Substitutions in a minibinder against a Ligilactobacillus salivarius antitoxin

The target was the ribbon-helix-helix domain antitoxin of a Ligilactobacillus salivarius toxin-antitoxin system.

Target sequence: MKRVEIKMQINIKNIPEEILSALKLQAKESKAANFSQYIIEIFRSAIVNNGLSIYDSELANLAVEIKKQQAKVTQFLTEENIDNLRIMEELKIVQDLVEGWIEFDTISEVMAEGEQGNEKE

Starting binder sequence: SGAEARRRAQVREHKRDQSAILEKLARYVRRRGRGNPEAADLLRRIDAIQRRLERAVEEASVEGWGRAHLALVRVARRILEILG

Modelled complex:
């Protein structure tokens, strides 16, 4: 029997109104029972994604290095007149993986919105 | 032979970068792949690619280097599928 659970609380001050309004709207569209549960699910996802992002970040950095090497390989093969069609076909497949590693569908979406709107000039 | 010497130097420079990538991939597999039975095979593939790169430098083979890079790309794809 559980009489009392110790629950931790956090206070987040100075949340921009547009962010809070967007979160409330998203919570209303979600399957979460209430706003607090929706926020907890976001925290849970961030923890999981941050762990995946840590591993994906290492892989994303490696993918960038691999893509840079792909460009050097292609340039070098072209300069040496080597038939590289088979290599290019496989490199194209990896290009889709690299874009996925750079999280175009997840974290990049959020950063791209902020970057385009707030690019310091 | 001057052109071959320049070609060998370029392959050697690129081999260095690819070897560094392969070492980072191997470290990733060792950390992420603990308990995964496929990790040993991935590490063997990485080692084989390192040897192919060394041979490409010895032979001044741009094609050999390019094929080794393709093998590197394939093993990286497999690492993502299994461990990513």
């Amino acid at each position: 029997m559980k009489r009392v659970e110790i629950k931790m609380q956090i206070n987040i001050k100075n949340i921009p109104e547009e962010i809070l309004s967007a979160l409330k709207l998203q919570a209303k569209e979600s399957k979460a029972a209430n706003f607090s549960q929706y926020i907890i699910e976001i925290f849970r996802s961030a923890i999981v994604n941050n762990g995946l992002s840590i591993y994906d970040s290492e892989l994303a950095n490696l993918a960038v290095e691999i893509k840079k090497q792909q460009a050097k390989v292609t340039q070098f093969l072209t300069e040496e007149n080597i038939d590289n069609l088979r290599i290019m076909e496989e490199l194209k497949i990896v290009q889709d993986l690299v874009e996925g590693w750079i999280e175009f569908d997840t974290i990049s979406e959020v950063m791209a919105e902020g970057e385009q709107g707030n690019e310091k000039e | 032979s001057g052109a071959e010497a320049r070609r060998r130097a370029q392959v050697r420079e690129h081999k260095r970068d690819q070897s560094a990538i392969l070492e980072k991939l191997a470290r990733y597999v060792r950390r992420r792949g603990r308990g995964n039975p496929e990790a040993a095979d991935l590490l063997r593939r990485i080692d084989a690619i390192q040897r192919r790169l060394e041979r490409a430098v010895e032979e001044a083979s741009v094609e050999g280097w390019g094929r080794a890079h393709l093998a590197l790309v394939r093993v990286a794809r497999r690492i993502l599928e299994i461990l990513g």

Every statement about binding is a prediction, since structures and outcomes alike were computed rather than measured.

1. K to F at position 24 gave weaker predicted binding than the starting binder, which served as the template. In the binder's first helix, K24 had packed against target L62 and formed a salt bridge with target E65. The mutant could not be placed reliably, but losing the charge that paired with this glutamate was a likely cost.

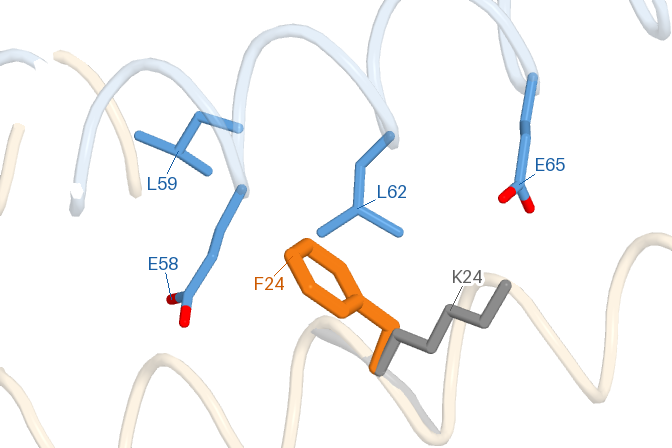
K to F at position 24, overlaid on the template's pose, with the old side chain gray, the new one orange and target L62 and E65 among the blue residues. These views use one predicted model apiece and draw its polar contacts as dashes; the text goes by what most predictions agree on, which may be fewer bonds.

2. Our calculations indicated that Q to I at position 10, with L to H at position 70, disfavored complex formation. Binder Q10 had rested on target F76, and L70, in the binder's third helix, on target I87 and E90. No dependable pose emerged, and the two effects could not be separated.

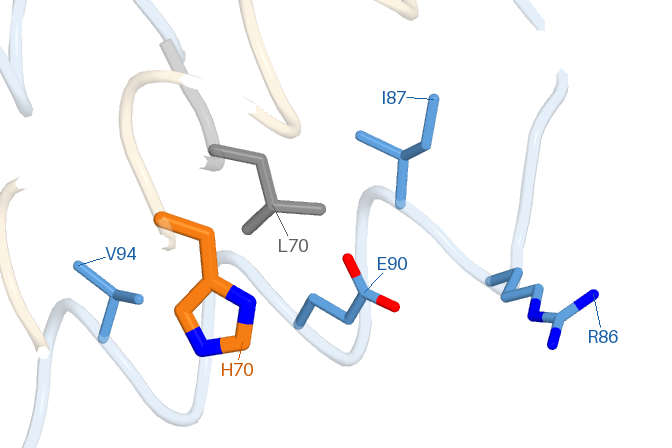
L to H at position 70, near target I87, E90 and V94.

3. According to the structural model, V to F at position 73 decreased binding. The valine had sat against target L91 and V94. An aromatic ring may have been too bulky for this hydrophobic patch, although the mutant's placement was too uncertain to show it.

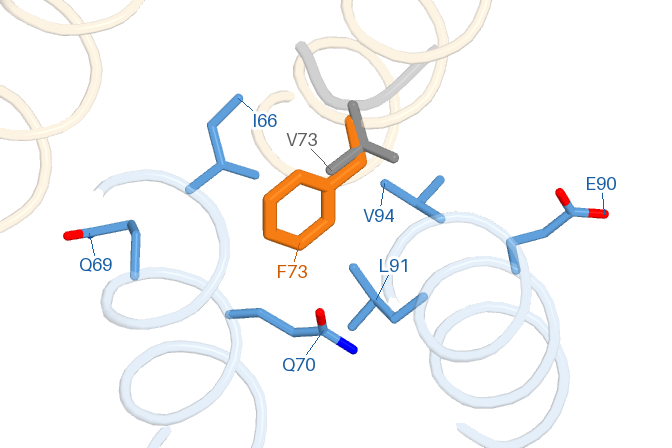
V to F at position 73, near target L91 and V94.

4. G to A at position 66, with R to Q at position 77, gave stronger predicted binding than the template. In the third helix, glycine had only grazed target I87, whereas alanine packed on target L77 and I87. The arginine had lain against target I93, while glutamine met target L97 and W101.

The pose also shifted, and binder Y28 and R32 left target Y55 for a hydrogen bond and a salt bridge, respectively, with target D56. Alanine's added methyl group and preference for helices may have helped, but neither substitution was tested alone. This mutant became the template.

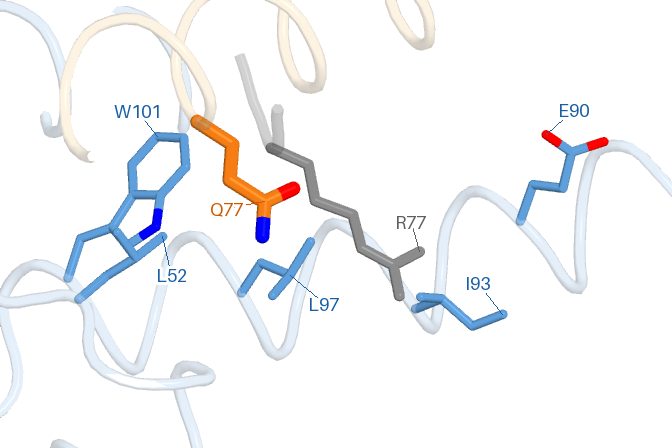
R to Q at position 77, near target I93, L97 and W101.

5. Our calculations indicated that A to T at position 66 disfavored complex formation. Threonine kept the contact with target I87 but lost target L77, and binder E63 lost its hydrogen bond to target N84. A branched, polar side chain probably fitted this small hydrophobic space less well than a methyl group.

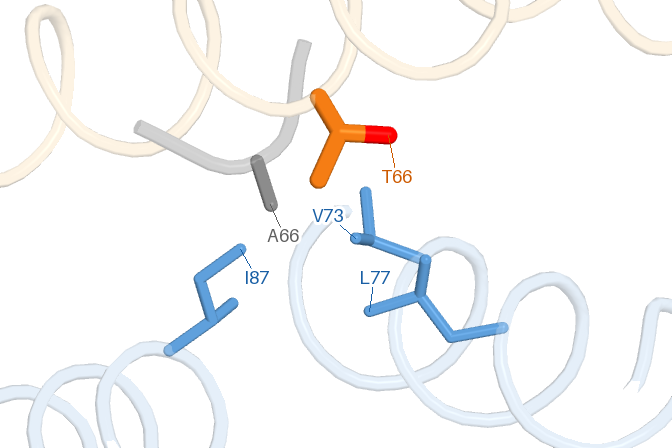
A to T at position 66, near target V73, L77 and I87.

6. In the model, H to I at position 14, with G to Y at position 84, left binding essentially unaffected. Binder residue 14 traded target F76 for K72, and the terminal tyrosine packed on target L59, which glycine had scarcely reached. Binder Q77 lost contact with target W101. Gains and losses may have canceled, and the template was kept.

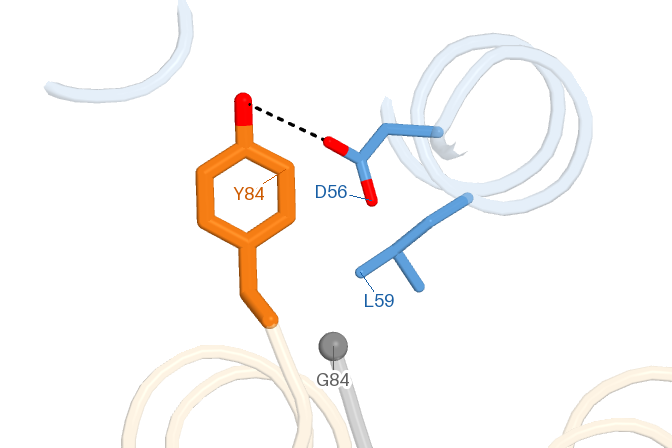
G to Y at position 84, near target D56 and L59.

7. H to N at position 69 made predicted binding far weaker than the template's. From the third helix, histidine had packed against target Q69, Q70 and V73 and hydrogen-bonded to Q70. Asparagine can also form hydrogen bonds, but perhaps lacked the ring's reach and packing surface. The mutant had no reliable pose in which to check this.

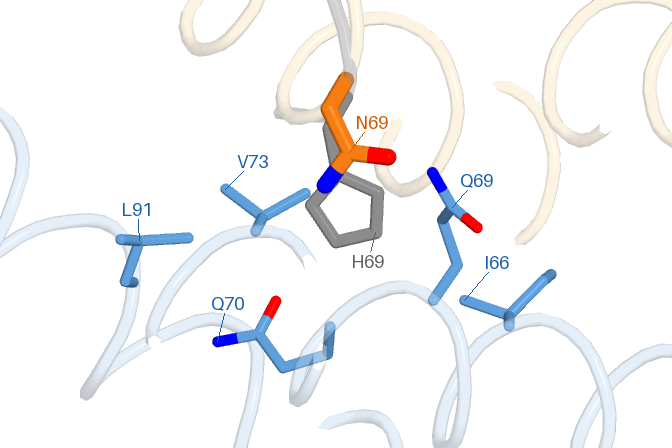
H to N at position 69, overlaid on the template's pose, near target Q69, Q70 and V73.

8. Calculations indicated that I to T at position 21, with Y to H at position 28, disfavored the complex. Isoleucine had packed on target E65, I66 and Q69; threonine still packed on I66 and hydrogen-bonded to the other two. Histidine kept target L59 but exchanged tyrosine's hydrogen bond to target D56 for one to E58. The new polar contacts apparently did not repay the reduced packing along the first helix, though either substitution could have been responsible.

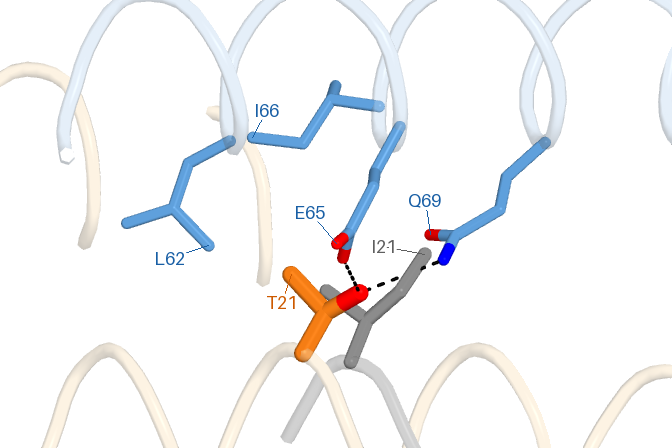
I to T at position 21, near target E65, I66 and Q69.

9. According to the model, R to H at position 7 left binding about the same. A salt bridge with target E80 gave way to a hydrogen bond with it and packing on target F76 and E80. Neighboring binder R6 took over the salt bridge, which may have compensated. The substitution was not carried forward.

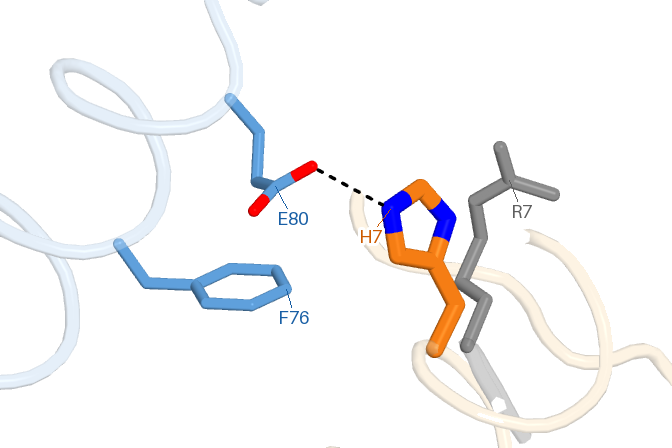
R to H at position 7, near target F76 and E80.

10. V to F at position 73, now made in the template carrying A66 and Q77, gave weaker predicted binding. In this pose valine touched target V94 and W101, and phenylalanine added target L97 and V98. However, binder L70 lost target V94, and binder I21 lost target Q69. The ring seemed to gain its contacts at the expense of packing elsewhere.

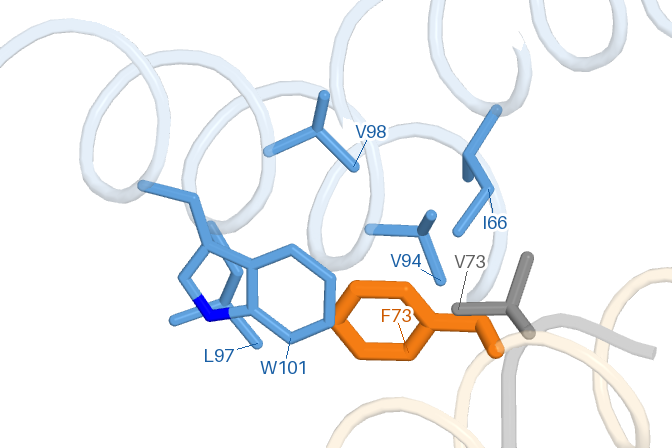
V to F at position 73, near target V94, L97, V98 and W101.

11. Our calculations indicated that V to M at position 11 was roughly neutral toward complex formation. Both side chains lay against target F76, and the longer methionine found no additional partner. Either hydrophobic residue appeared adequate, and the template retained valine.

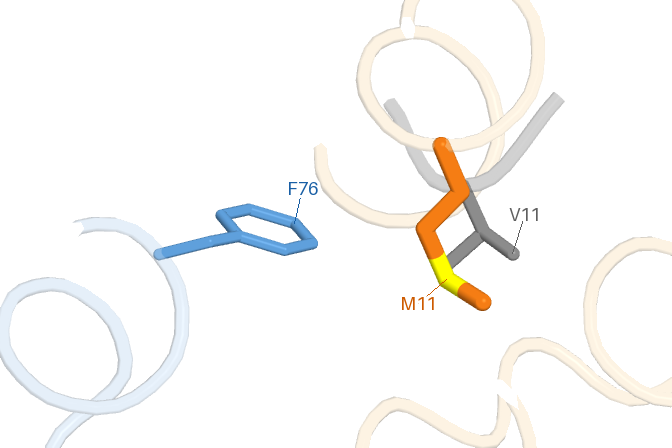
V to M at position 11, beside target F76.

12. In the structural model, I to N at position 21, with V to K at position 62, greatly decreased binding. Isoleucine had covered target E65, I66 and Q69, and valine had nestled among target F76, L77 and I82. Polar or charged groups would be expected to suit these packing sites poorly, but the mutant could not be positioned with confidence, and neither effect was isolated.

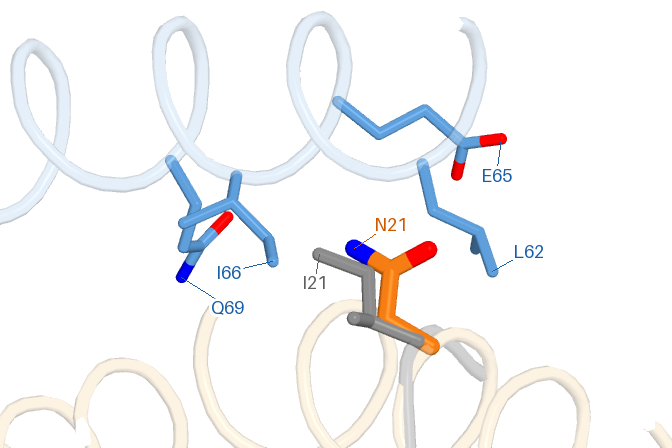
I to N at position 21, overlaid on the template's pose, near target E65, I66 and Q69.

13. L to R at position 80 gave far stronger predicted binding than the template. Near the end of the third helix, leucine had contacted target L52, I54, L59 and W101. Arginine kept the last two and added a salt bridge with target D105. Its long aliphatic stem probably preserved enough packing while carrying a positive charge to the aspartate. This mutant became the template.

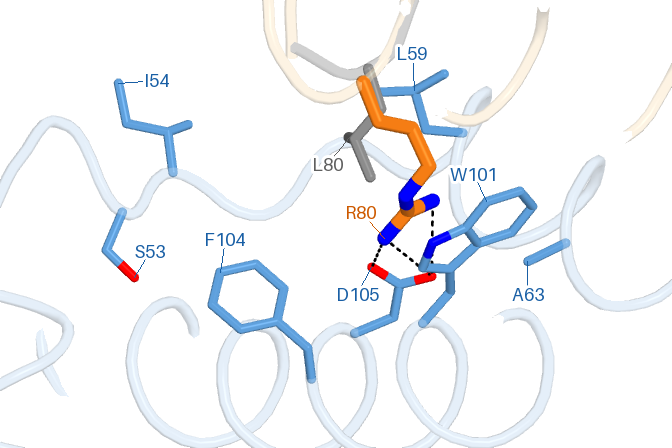
L to R at position 80, near target L59, W101 and D105.

14. Calculations indicated that L to R at position 70 strongly disfavored complex formation. Leucine had packed against target E90, L91 and V94, and no trustworthy pose was found with arginine. Despite the nearby glutamate, the site probably needed a hydrophobic side chain, since burying a charge against leucine and valine is costly.

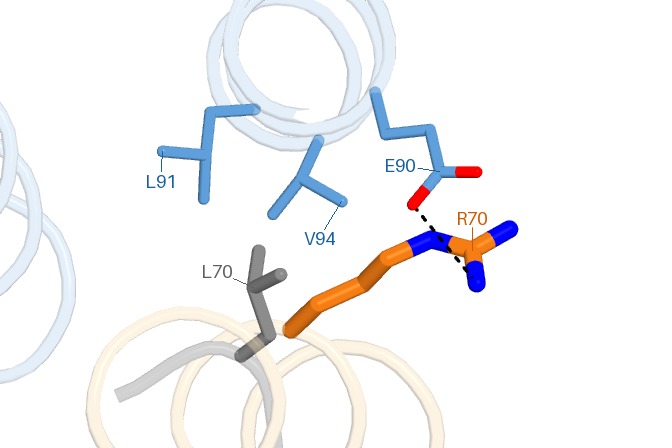
L to R at position 70, near target E90, L91 and V94.

15. According to the model, A to Y at position 66 sharply decreased binding. Alanine had fitted against target L77, whereas the mutant's pose remained uncertain. Together with the threonine result, this suggested room for a methyl group and little more.

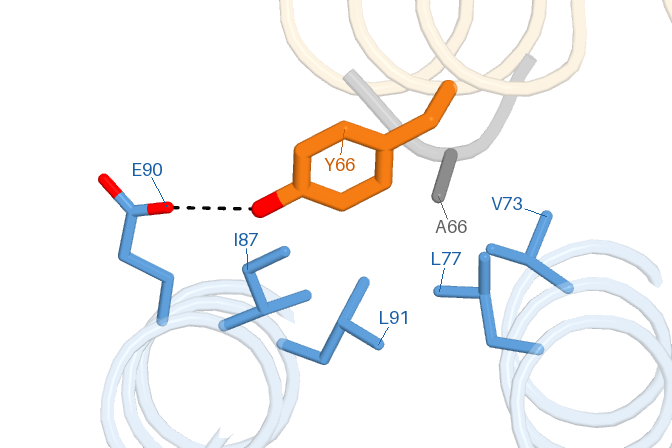
A to Y at position 66, near target L77, I87 and L91.

16. L to H at position 70, with R to Y at position 80, was predicted to bind far more weakly than the template. Histidine kept target E90 and V94 but lost L91. Tyrosine kept target W101 but lost L59 and the salt bridge with D105. Both losses plausibly mattered, although their shares were unknown.

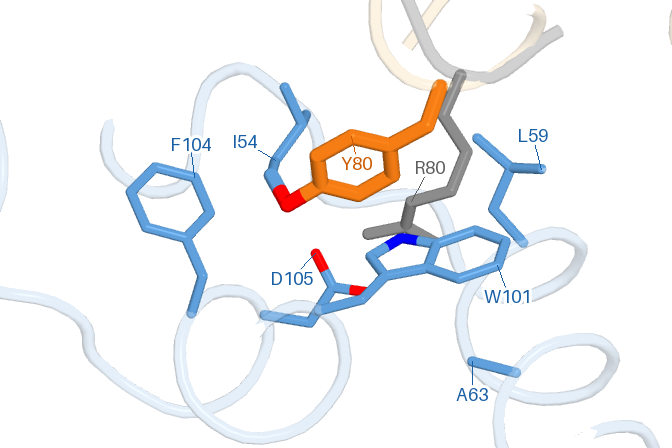
R to Y at position 80, near target L59, W101 and D105.

17. Our calculations indicated that W to I at position 65 favored complex formation. Tryptophan had spanned target K72, V73 and F76, while isoleucine touched only F76. However, binder H14 gained a hydrogen bond to target Q69 and packing on target V73, and the binder's own V73 reached target V98. Removing the large ring may have let other residues settle closer. This mutant became the template.

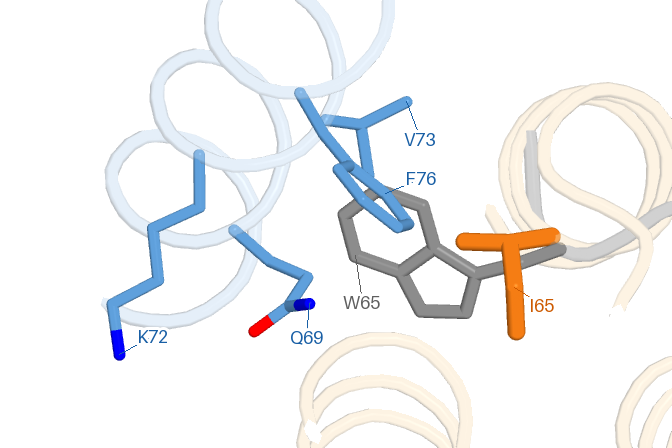
W to I at position 65, near target Q69, K72, V73 and F76.

18. In the model, V to P at position 62 left binding largely unaffected. Proline kept target F76, E80 and I82 and lost only L77. It was probably tolerated because it is compact and nonpolar and sat near the start of the third helix, where proline causes little disruption. The template kept valine.

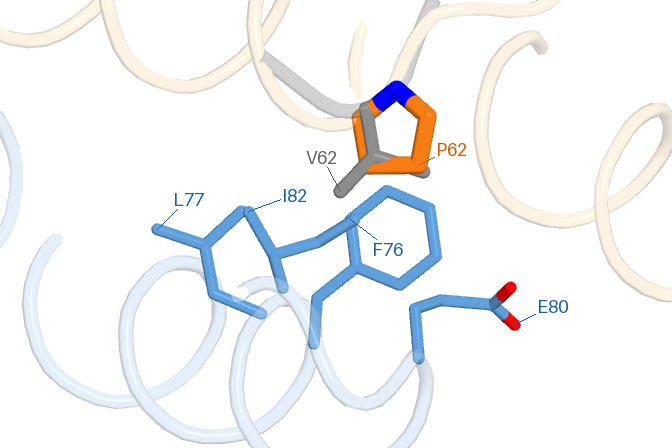
V to P at position 62, near target F76, L77, E80 and I82.

19. V to I at position 73 gave far weaker predicted binding than the template. Isoleucine kept target V94 but exchanged V98 and W101 for I66. Binder Q77 lost target L97, and the hydrogen bond from binder H69 moved to the backbone of target Q70. As with phenylalanine, extra bulk may have disturbed a close fit, though the contacts only partly explained so large an effect.

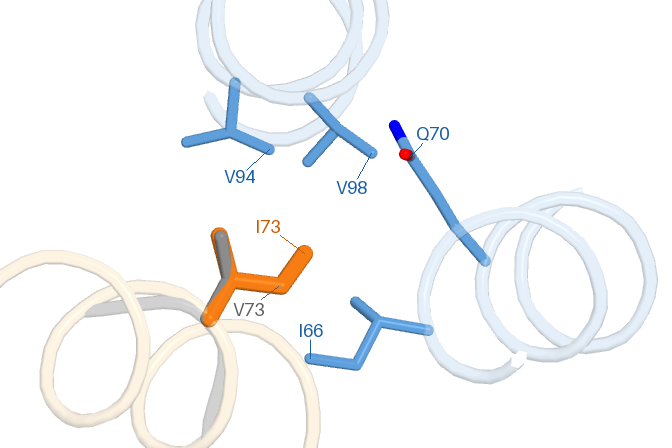
V to I at position 73, with the template overlaid on the mutant's pose, near target I66, Q70, V94 and V98.

The best design overall was mutant 17, which carried I65, A66, Q77 and R80 and was predicted to bind far more strongly than the starting binder.

Final sequence: SGAEARRRAQVREHKRDQSAILEKLARYVRRRGRGNPEAADLLRRIDAIQRRLERAVEEASVEGIARAHLALVRVAQRIREILG

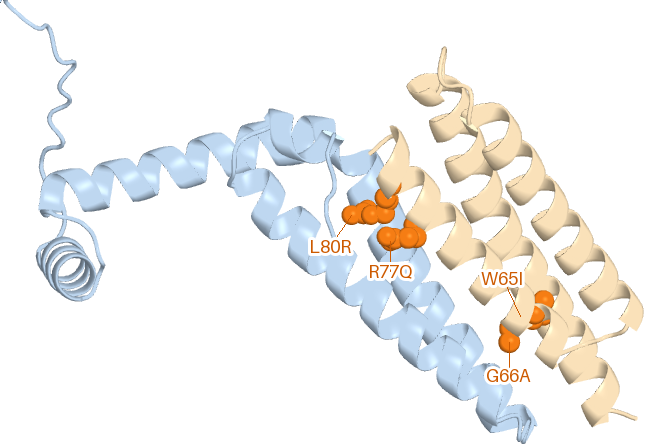
The final complex, with the target pale blue, the binder pale orange and the side chains that differ from the start as orange spheres.

The predictions favored a third helix that laid modestly sized nonpolar side chains along the target's hydrophobic surface: valine or proline at position 62 and isoleucine at 65 against target F76, alanine at 66 against target L77, leucine at 70 against target L91 and V94, and valine at 73 against target V94, V98 and W101. The favored polar residues combined packing with a specific partner: binder R80 with target D105, binder H69 with target Q70, and binder K24 with target E65. Binder Q77 did likewise with target W101, though it was never tested alone. In the first helix, binder I21 supplied packing around target I66, while positions 7 and 11 tolerated the alternatives tried.

The predictions disfavored added bulk at binder positions 66 and 73, arginine and probably histidine at 70, and a shorter side chain at 69. They also argued against giving up the positive charge at 24 or 80 and, from paired substitutions only, against a polar residue at 21.